# Editing a minibinder against a NUDIX domain-containing protein

The target was a NUDIX domain-containing protein from Hyphomicrobiales.

Target sequence: MPSAPQRAVSAAIFDKGRFLLVRRGRPPAFGLYAFPGGRVEEGETLENAVRREVMEETGAMLREIRHVVDLEVGSEEEEQRIEFILSVHAAAFAGGTIQAGDDADAAGWFTIEEMEPLPLAGSVLEIARQLAAEPRPASNEDTPCSRSNSDGSITQ

Starting binder: MSARELLRRILREFRESLREAGGDPKAQLRAYGRFNREAEEFWDSHKDPQLRRELKETGIRLQEEYGLYELWAAFRRRQ

A model of the two together, with the target as the first chain:
Amino acid sequence: MPSAPQRAVSAAIFDKGRFLLVRRGRPPAFGLYAFPGGRVEEGETLENAVRREVMEETGAMLREIRHVVDLEVGSEEEEQRIEFILSVHAAAFAGGTIQAGDDADAAGWFTIEEMEPLPLAGSVLEIARQLAAEPRPASNEDTPCSRSNSDGSITQ
Amino acid sequence: MSARELLRRILREFRESLREAGGDPKAQLRAYGRFNREAEEFWDSHKDPQLRRELKETGIRLQEEYGLYELWAAFRRRQ
């Protein structure tokens, strides 16, 4: 077995029937929409990395952070090599003004229907569908499509 | 040698590799992976906003032209 690969985190942040996504404004994969996240720093817990990266990229404060799944992210150049493990989390939005950070082109709230035509990171839609299907009787929102809430320069 | 010359080389080689791949998904993915690695290195080493904008705008155009978002997403989903 090779040594443990680097770790990254992401957070599927759910609020009022929508997920918070960022559009990548730097390499790799310019223009791809994904859950906010990034690499775990030396000595940092996964939860602290989630809070830090989400704050840096979007300004969102979080509550109820929980682990959902680990995904092995492989090398496109070296078949069979794992570059890092992405630890995907779920969280509830706890406040803050959503603004795209310096490394994102946009940050905004999207329903699953709004996500479907976007250029998404590989598992984003699958995970969003799984989380939206989980029962949440106390705080569900049934809001259909509304005006875009993106504050970036993206035109939808 | 110069940052502009390096940028032009990165973009030229990406474009040429995509053309040489001839629609082969594995070759396109390798070209895209190399581009992403080189672009990240360039981005981290060069802070000039005009060069970064050129890298991003041209990269996005090539990504769209060759359907690389969908190819890359399909690669990730198999994991």
């Amino acid at each position: 077995m090779p040594s443990a690969p680097q770790r990254a985190v992401s957070a599927a942040i759910f609020d009022k029937g929508r997920f918070l996504l960022v559009r990548r404004g730097r390499p790799p994969a310019f223009g791809l929409y994904a859950f906010p996240g990034g690499r775990v720093e030396e000595g940092e817990t996964l939860e602290n990395a989630v809070r830090r990266e989400v704050m840096e990229e979007t300004g969102a404060m979080l509550r109820e952070i929980r682990h959902v799944v680990d995904l092995e992210v492989g090398s496109e150049e070296e078949e069979q090599r794992i570059e890092f493990i992405l630890s995907v989390h779920a969280a509830a939005f706890a406040g803050g003004t959503i603004q795209a950070g310096d490394d994102a082109d946009a940050a905004g709230w999207f329903t699953i229907e709004e996500m479907e035509p976007l250029p998404l990171a590989g598992s984003v839609l699958e995970i969003a569908r799984q989380l939206a299907a989980e029962p949440r009787p106390a705080s569900n929102e049934d809001t259909p499509c509304s005006r875009s809430n993106s504050d970036g320069s993206i035109t939808q | 040698m110069s940052a502009r010359e390096l940028l032009r080389r990165i973009l030229r080689e990406f474009r040429e590799s995509l053309r040489e791949a001839g629609g082969d998904p594995k070759a396109q993915l390798r070209a895209y992976g190399r581009f992403n690695r080189e672009a990240e290195e360039f981005w981290d080493s060069h802070k000039d906003p005009q060069l970064r904008r050129e890298l991003k705008e041209t990269g996005i155009r090539l990504q769209e032209e060759y359907g690389l978002y969908e190819l890359w997403a399909a690669f990730r989903r198999r994991q």

All structures, and every gain, loss or unchanged result described here, were estimated by computation rather than measured.

## The edges of the interface

The first mutant carried the binder edits R8->N, E40->M and R76->N. R8 had no steady target contact, E40 lay against target P27, and R76 touched target V73 and G122 while forming a salt bridge with target E76. The combination was predicted to boost binding and became the current lead. M40 covered target P27 and P28, N76 only grazed target V73 and G74, and N8 stayed clear. Methionine plausibly suited the nonpolar proline rings better than glutamate, although its effect was not isolated.

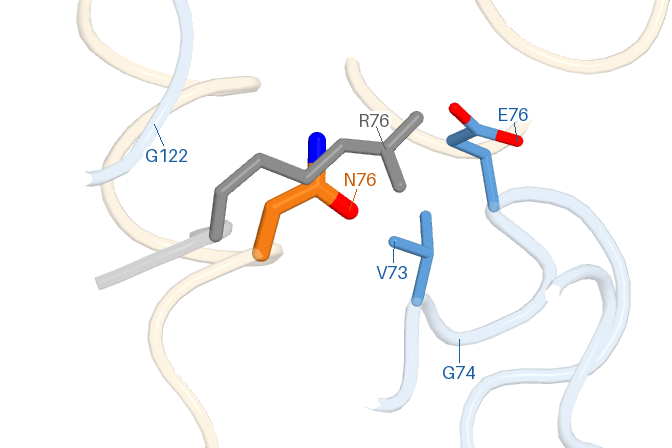
R76->N is shown near target V73, G74, E76 and G122, with the old side chain gray, the new one orange and target residues blue. The close-ups each come from a single predicted structure, whose polar contacts are dashed; some don't hold up in repeat predictions, and the text doesn't count them.

Next came R30->Y and N76->E. Binder R30 had brushed target E76 and E77, and binder N76 target V73 and G74. Predicted binding was about the same, so the current lead stayed. Y30 hydrogen-bonded to the target E77 backbone and the new glutamate to target S123, but the salt bridge from binder K26 to target E79 was among the contacts lost. Gains and losses may have cancelled.

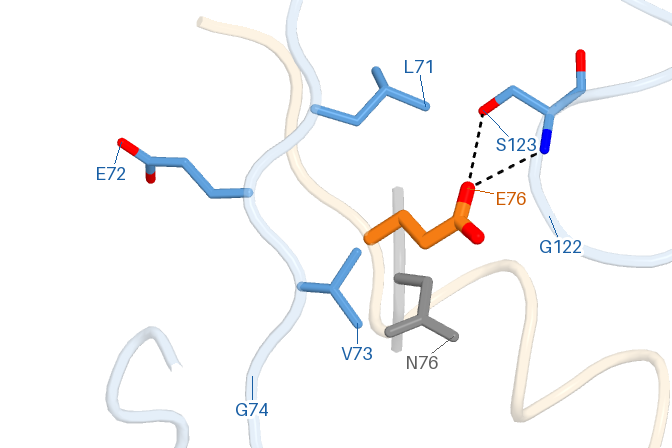
N76->E is shown with target V73, G74, G122 and S123.

## Around target F30 and the neighboring acidic loop

The third mutant combined L29->N, L55->R and A73->T. L29 had rested on target E76 and L55 on target F30, while A73 skimmed target L120 and G122. The calculation strongly disfavored it, and no reliable binding pose emerged. A charged arginine beside the target's F30 ring was a plausible cause, though the other edits could have contributed.

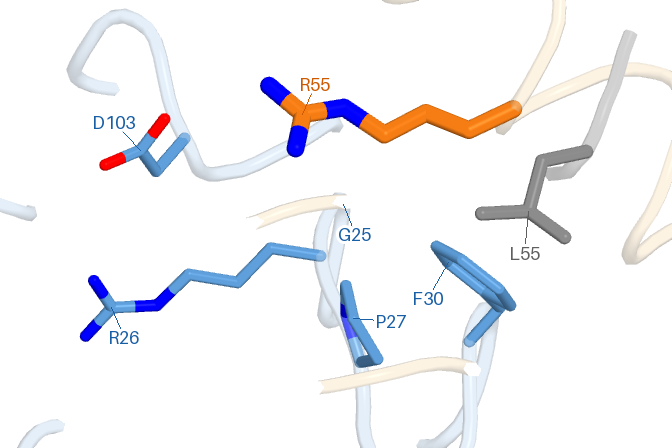
L55->R is laid onto the earlier design's pose, near target G25, R26, P27 and F30.

W43->L and Y69->W changed two binder aromatics. W43 had covered target R26, P27 and F30, while Y69 touched target F30, G31, L32 and P119 and hydrogen-bonded to the F30 backbone. This mutant was expected to be a weaker binder. W69 kept that bond and similar packing, but L43 hardly reached the target, and binder N36 lost its hydrogen bond to the target A29 backbone. Losing the broad ring at position 43 seemed the likelier problem.

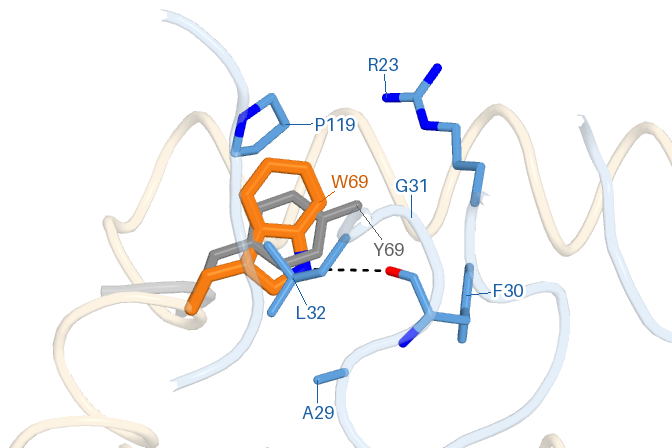
Y69->W is shown with target A29, F30, G31, L32 and P119.

F35->V and A73->E altered residues with only glancing contacts, F35 with target F30 and A73 with target L120 and G122. The pair was predicted to diminish binding sharply. V35 no longer reached the target, and E73 sat loosely by target L120, G122 and L125. The phenyl ring may have supported the binder's own helix packing, or a charge may have been unwelcome beside leucines. The small contact changes did not explain so large a drop.

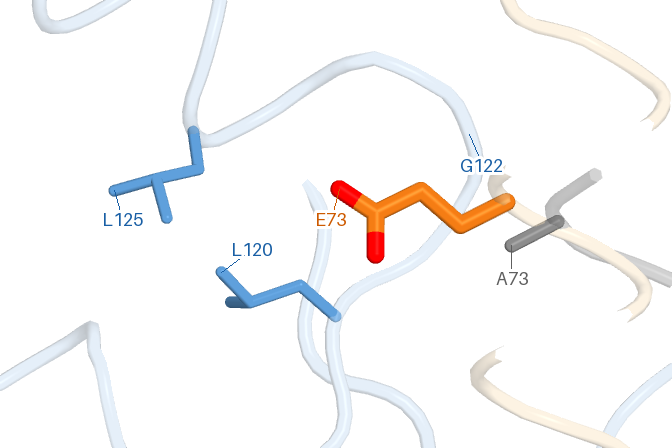
A73->E is shown beside target L120, G122 and L125.

In the mutant with L29->G and R37->Y, the old leucine had touched target E76 and the arginine had paired with target E77. These edits were expected to reduce affinity. The binder shifted, Y37 settled against target E83, and G29 made no steady contact. Binder W43 and Q63 both lost their hold on target F30, which may have mattered more than the missing salt bridge. Glycine also tends to destabilize helices.

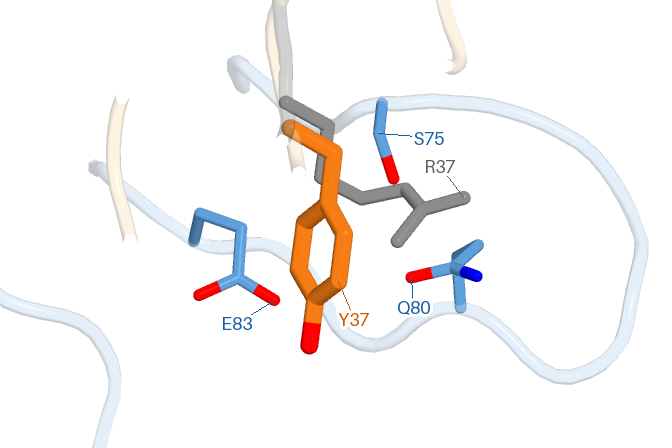
R37->Y is shown near target S75, Q80 and E83, with the old binder laid onto the new pose.

## Backbone contacts and packing along the target's proline loop

The next mutant brought together N36->Y, Q63->L and N76->S. N36 had touched target P28 and hydrogen-bonded to the target A29 backbone, Q63 had bonded to the target F30 backbone, and N76 lay lightly against target V73 and G74. It was expected to be a far weaker binder and could not be placed with confidence. Leucine cannot replace an amide's hydrogen bond, and tyrosine is much bulkier than asparagine, so both backbone anchors were probably compromised.

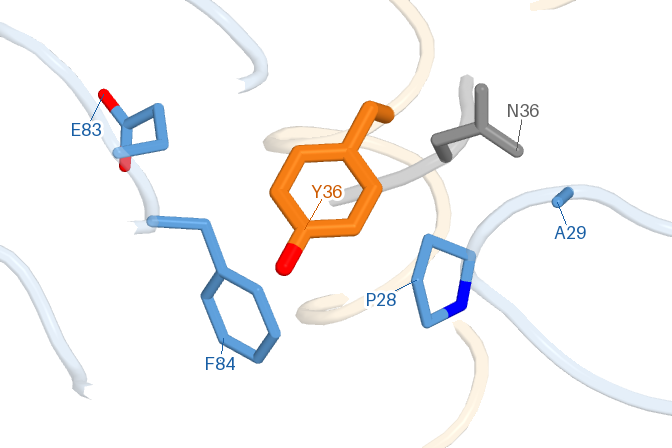
N36->Y is shown with target P28, A29, E83 and F84.

M40->L, I60->N and W72->R followed. M40 had covered target P27 and P28, I60 touched target F30, and W72 met target A29, L32 and E76, hydrogen-bonding to the last. The set was predicted to diminish binding greatly, leaving no trustworthy pose. Putting polar or charged groups against target F30 and L32 was a likelier explanation than the conservative edit at position 40.

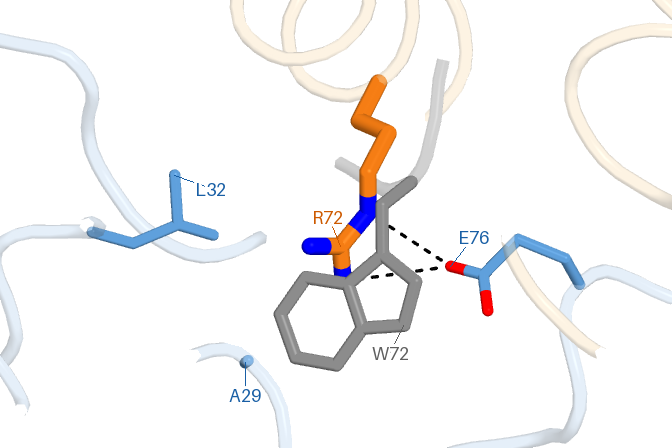
W72->R is shown with target A29, L32 and E76.

Another mutant paired N36->R with K56->N. N36 had contacted target P28 and the A29 backbone, while K56 lay along target G25 and F30 and formed a salt bridge with target D105. It was heavily disfavored by the calculation, and its placement was uncertain. Arginine was probably too long for the backbone bond, and asparagine offered neither lysine's reach nor its charge.

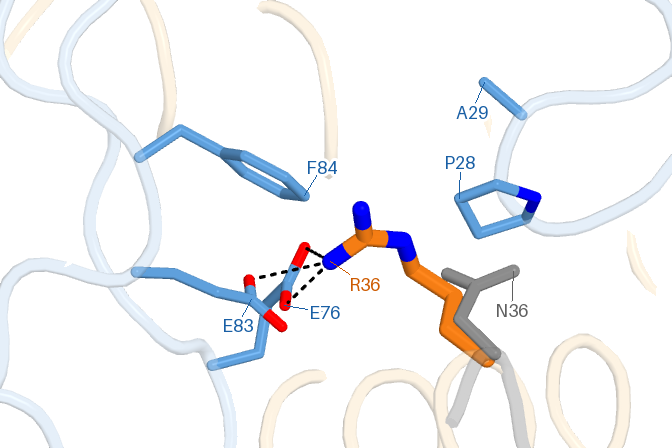
N36->R is shown near target P28, A29, E76, E83 and F84.

M40->L, I60->L and N76->F replaced residues that had touched the target's P27 and P28, its F30 and, faintly, its V73 and G74, respectively. Together they were expected to reduce affinity. L40 added target F84, L60 stayed on target F30, and F76 lay against target V73 and G122. However, the binder moved, and its W43 and L55 came off target F30. The extra peripheral packing apparently did not make up for that.

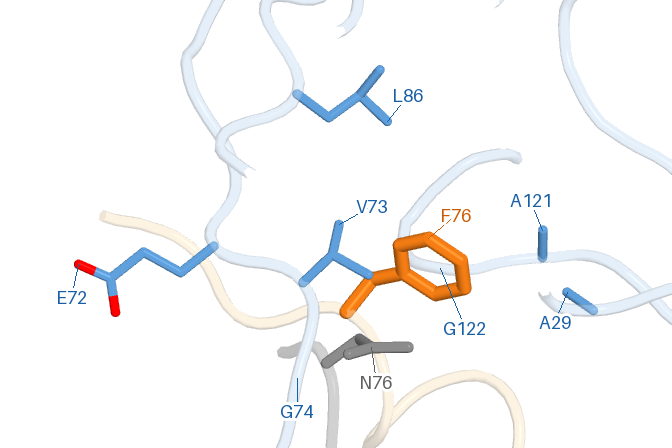
N76->F is shown with target V73, G74, A121 and G122.

R37->G and Q63->S shortened two polar side chains. R37 had formed the salt bridge to target E77, and Q63 the hydrogen bond to the target F30 backbone. The calculation disfavored this mutant. Neither new residue held a steady contact: serine was presumably too short to reach the backbone, and glycine may also have loosened the binder's second helix.

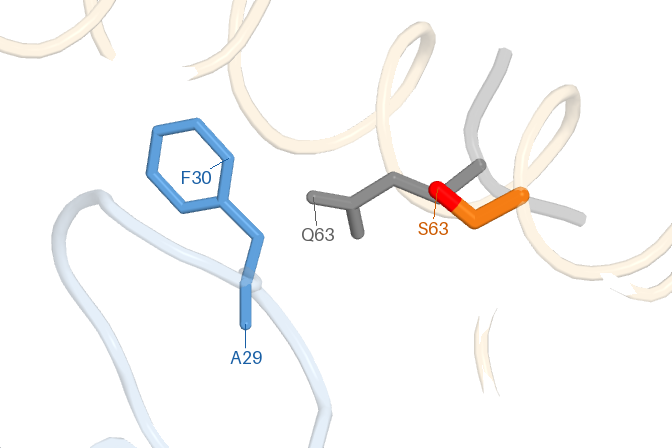
Q63->S is shown beside target A29 and F30.

## The flanks of target F30 and the binder's last helix

With R30->W and Y69->R, the old arginine had grazed target E76 and E77, and the tyrosine had spanned target F30, G31, L32 and P119, bonding to the F30 backbone. The result was expected to be a weaker binder. W30 rested on the same target glutamates, but R69 retained only target L32, and binder W72 lost its contact there. This largely nonpolar patch probably suited a ring better than a flexible, charged chain.

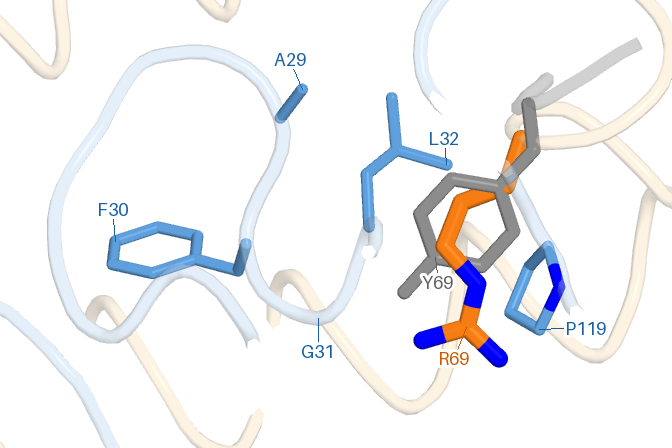
Y69->R is shown with target F30, G31, L32 and P119.

L29->N returned alongside L55->F and N76->A. L29 had touched target E76, L55 target F30, and N76, marginally, target V73 and G74. Expected affinity was essentially unchanged, and the current lead was retained. In a shifted pose, F55 still met target F30, N29 had no steady contact and A76 brushed target L71. Binder R37 lost its salt bridge and Y69 its backbone bond, suggesting that neither was essential. Tolerance of L29->N here also pointed toward L55->R or A73->T as the trouble in the third mutant.

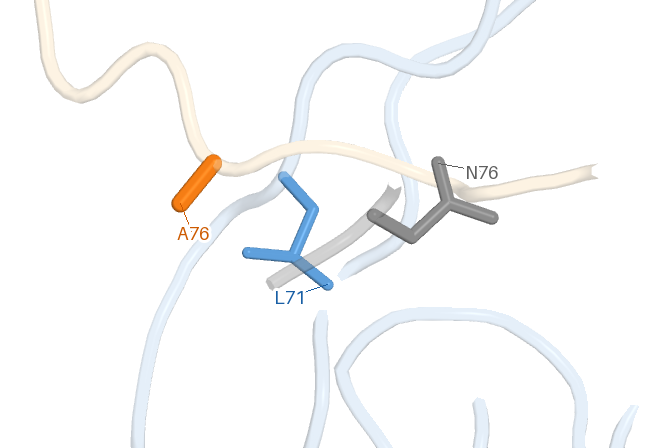
N76->A is shown near target L71, with the old binder laid onto the new pose.

Then came L29->I, F35->H and Q63->K. L29 had lain against target E76, F35 had skimmed target F30, and Q63 had bonded to that residue's backbone. The edits were expected to reduce affinity severely, and no dependable pose was found. Lysine may have been a poor substitute for the amide, and histidine too polar for position 35.

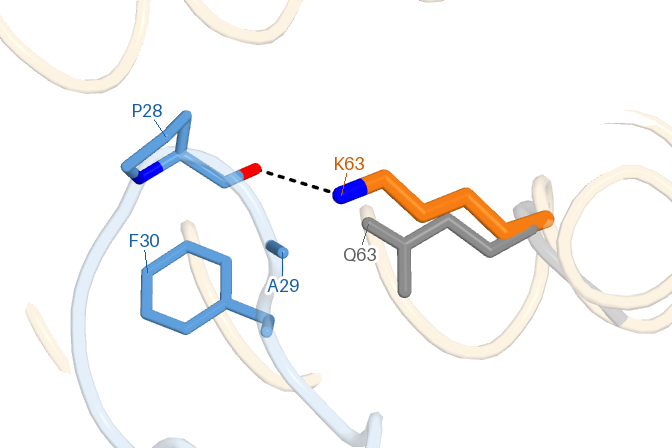
Q63->K is shown with target P28, A29 and F30.

The following mutant carried L55->E, K56->F and F75->Q. L55 and K56 had both flanked target F30, with K56 also reaching target G25 and D105, and F75 had covered target G74, S75 and E76. It was strongly disfavored by the calculation, with no convincing placement. Adding an acid while removing the lysine that paired with target D105 probably spoiled both charge matching and nonpolar packing.

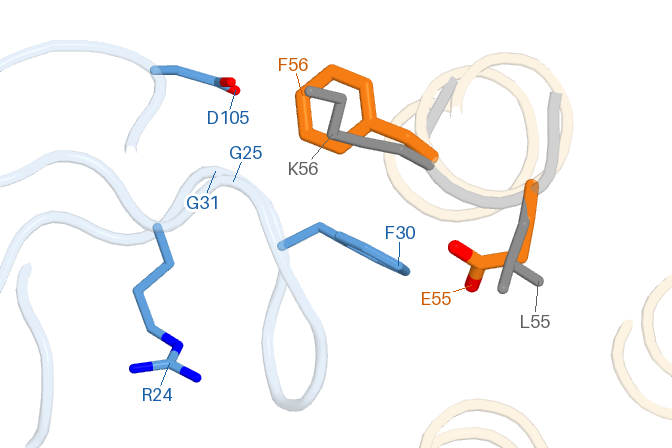
K56->F and L55->E are laid onto the earlier design's pose, near target G25, F30 and D105.

L29->F, F35->I and R78->E changed residues that had touched target E76, F30 (lightly) and L71, respectively. This mutant was expected to be a much weaker binder. F29 kept its contact, whereas I35 and E78 had none that lasted. As with valine and histidine, replacing F35 accompanied a large loss, hinting at a structural role, although it was never edited alone.

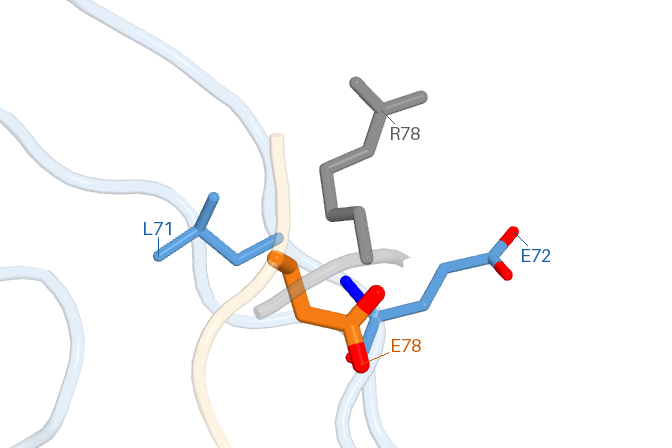
R78->E is shown beside target L71 and E72.

## The binder surface facing target F30 and P119

K47->P, in a binder loop, and G59->A, in the third helix, replaced residues with no steady target contact. The pair was expected to enhance affinity, and this mutant became the current lead. A59 now touched target F30, although binder Y69 stopped packing against it, and P47 stayed off the target. The added methyl may have filled a gap and steadied the helix, while proline may have stiffened the loop.

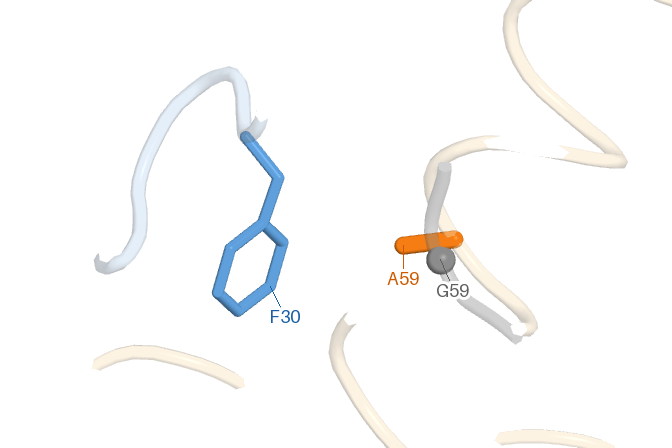
G59->A is shown next to target F30.

I60->L, Y69->F and W72->A were made on that background. There, I60 had touched target F30 and G31, Y69 had covered target G31, L32 and P119 and bonded to the F30 backbone, and W72 had met target L32. The mutant was predicted to boost binding and was carried forward. L60 stayed on target F30, F69 kept the ring's packing without the hydrogen bond, and A72 touched target P119. The pose shifted, bringing binder F35, R37 and M40 against target F30, E83 and F84, respectively. Removing the bulky tryptophan may have allowed this reseating, but no single edit could be credited.

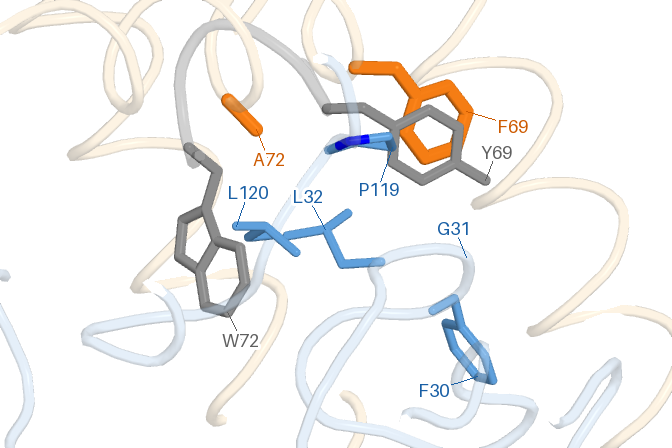
Y69->F and W72->A are shown with target F30, G31, L32, P119 and L120, with the old binder laid onto the new pose.

## The interface as a whole

That last mutant was the best overall and was expected to be a far stronger binder than the start. It carried R8->N, E40->M, K47->P, G59->A, I60->L, Y69->F, W72->A and R76->N.

Final binder: MSARELLNRILREFRESLREAGGDPKAQLRAYGRFNREAMEFWDSHPDPQLRRELKETALRLQEEYGLFELAAAFNRRQ

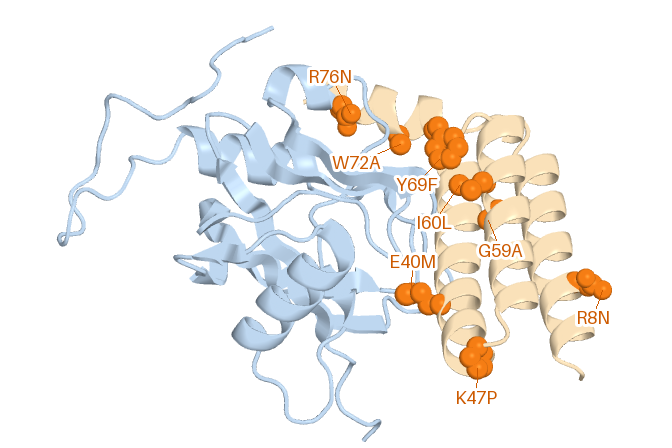
The final complex is shown with the target pale blue, the binder pale orange and the side chains that differ from the start as orange spheres.

The predictions favored a nonpolar enclosure for target F30, built from binder F35, W43, L55, A59 and L60, with phenylalanine also tolerated at 55. Around it, they favored amides at binder positions 36 and 63 to bond to the target backbone, and lysine at 56 to pair with target D105. The preferred binder also had methionine at 40 over the target prolines, a phenyl ring at 69 against target L32 and P119, and a small residue at 72. Binder position 76 accepted several small or polar side chains, and its asparagine ended up bonded to the backbone of target E116 and L118.

The calculation disfavored mutants that put charged or polar residues into the nonpolar enclosure, gave up binder F35 or W43, or replaced the anchoring amides. Extra aromatic bulk at the edges brought no predicted gain. Because the edits always came in groups, these preferences remained inferences about individual positions.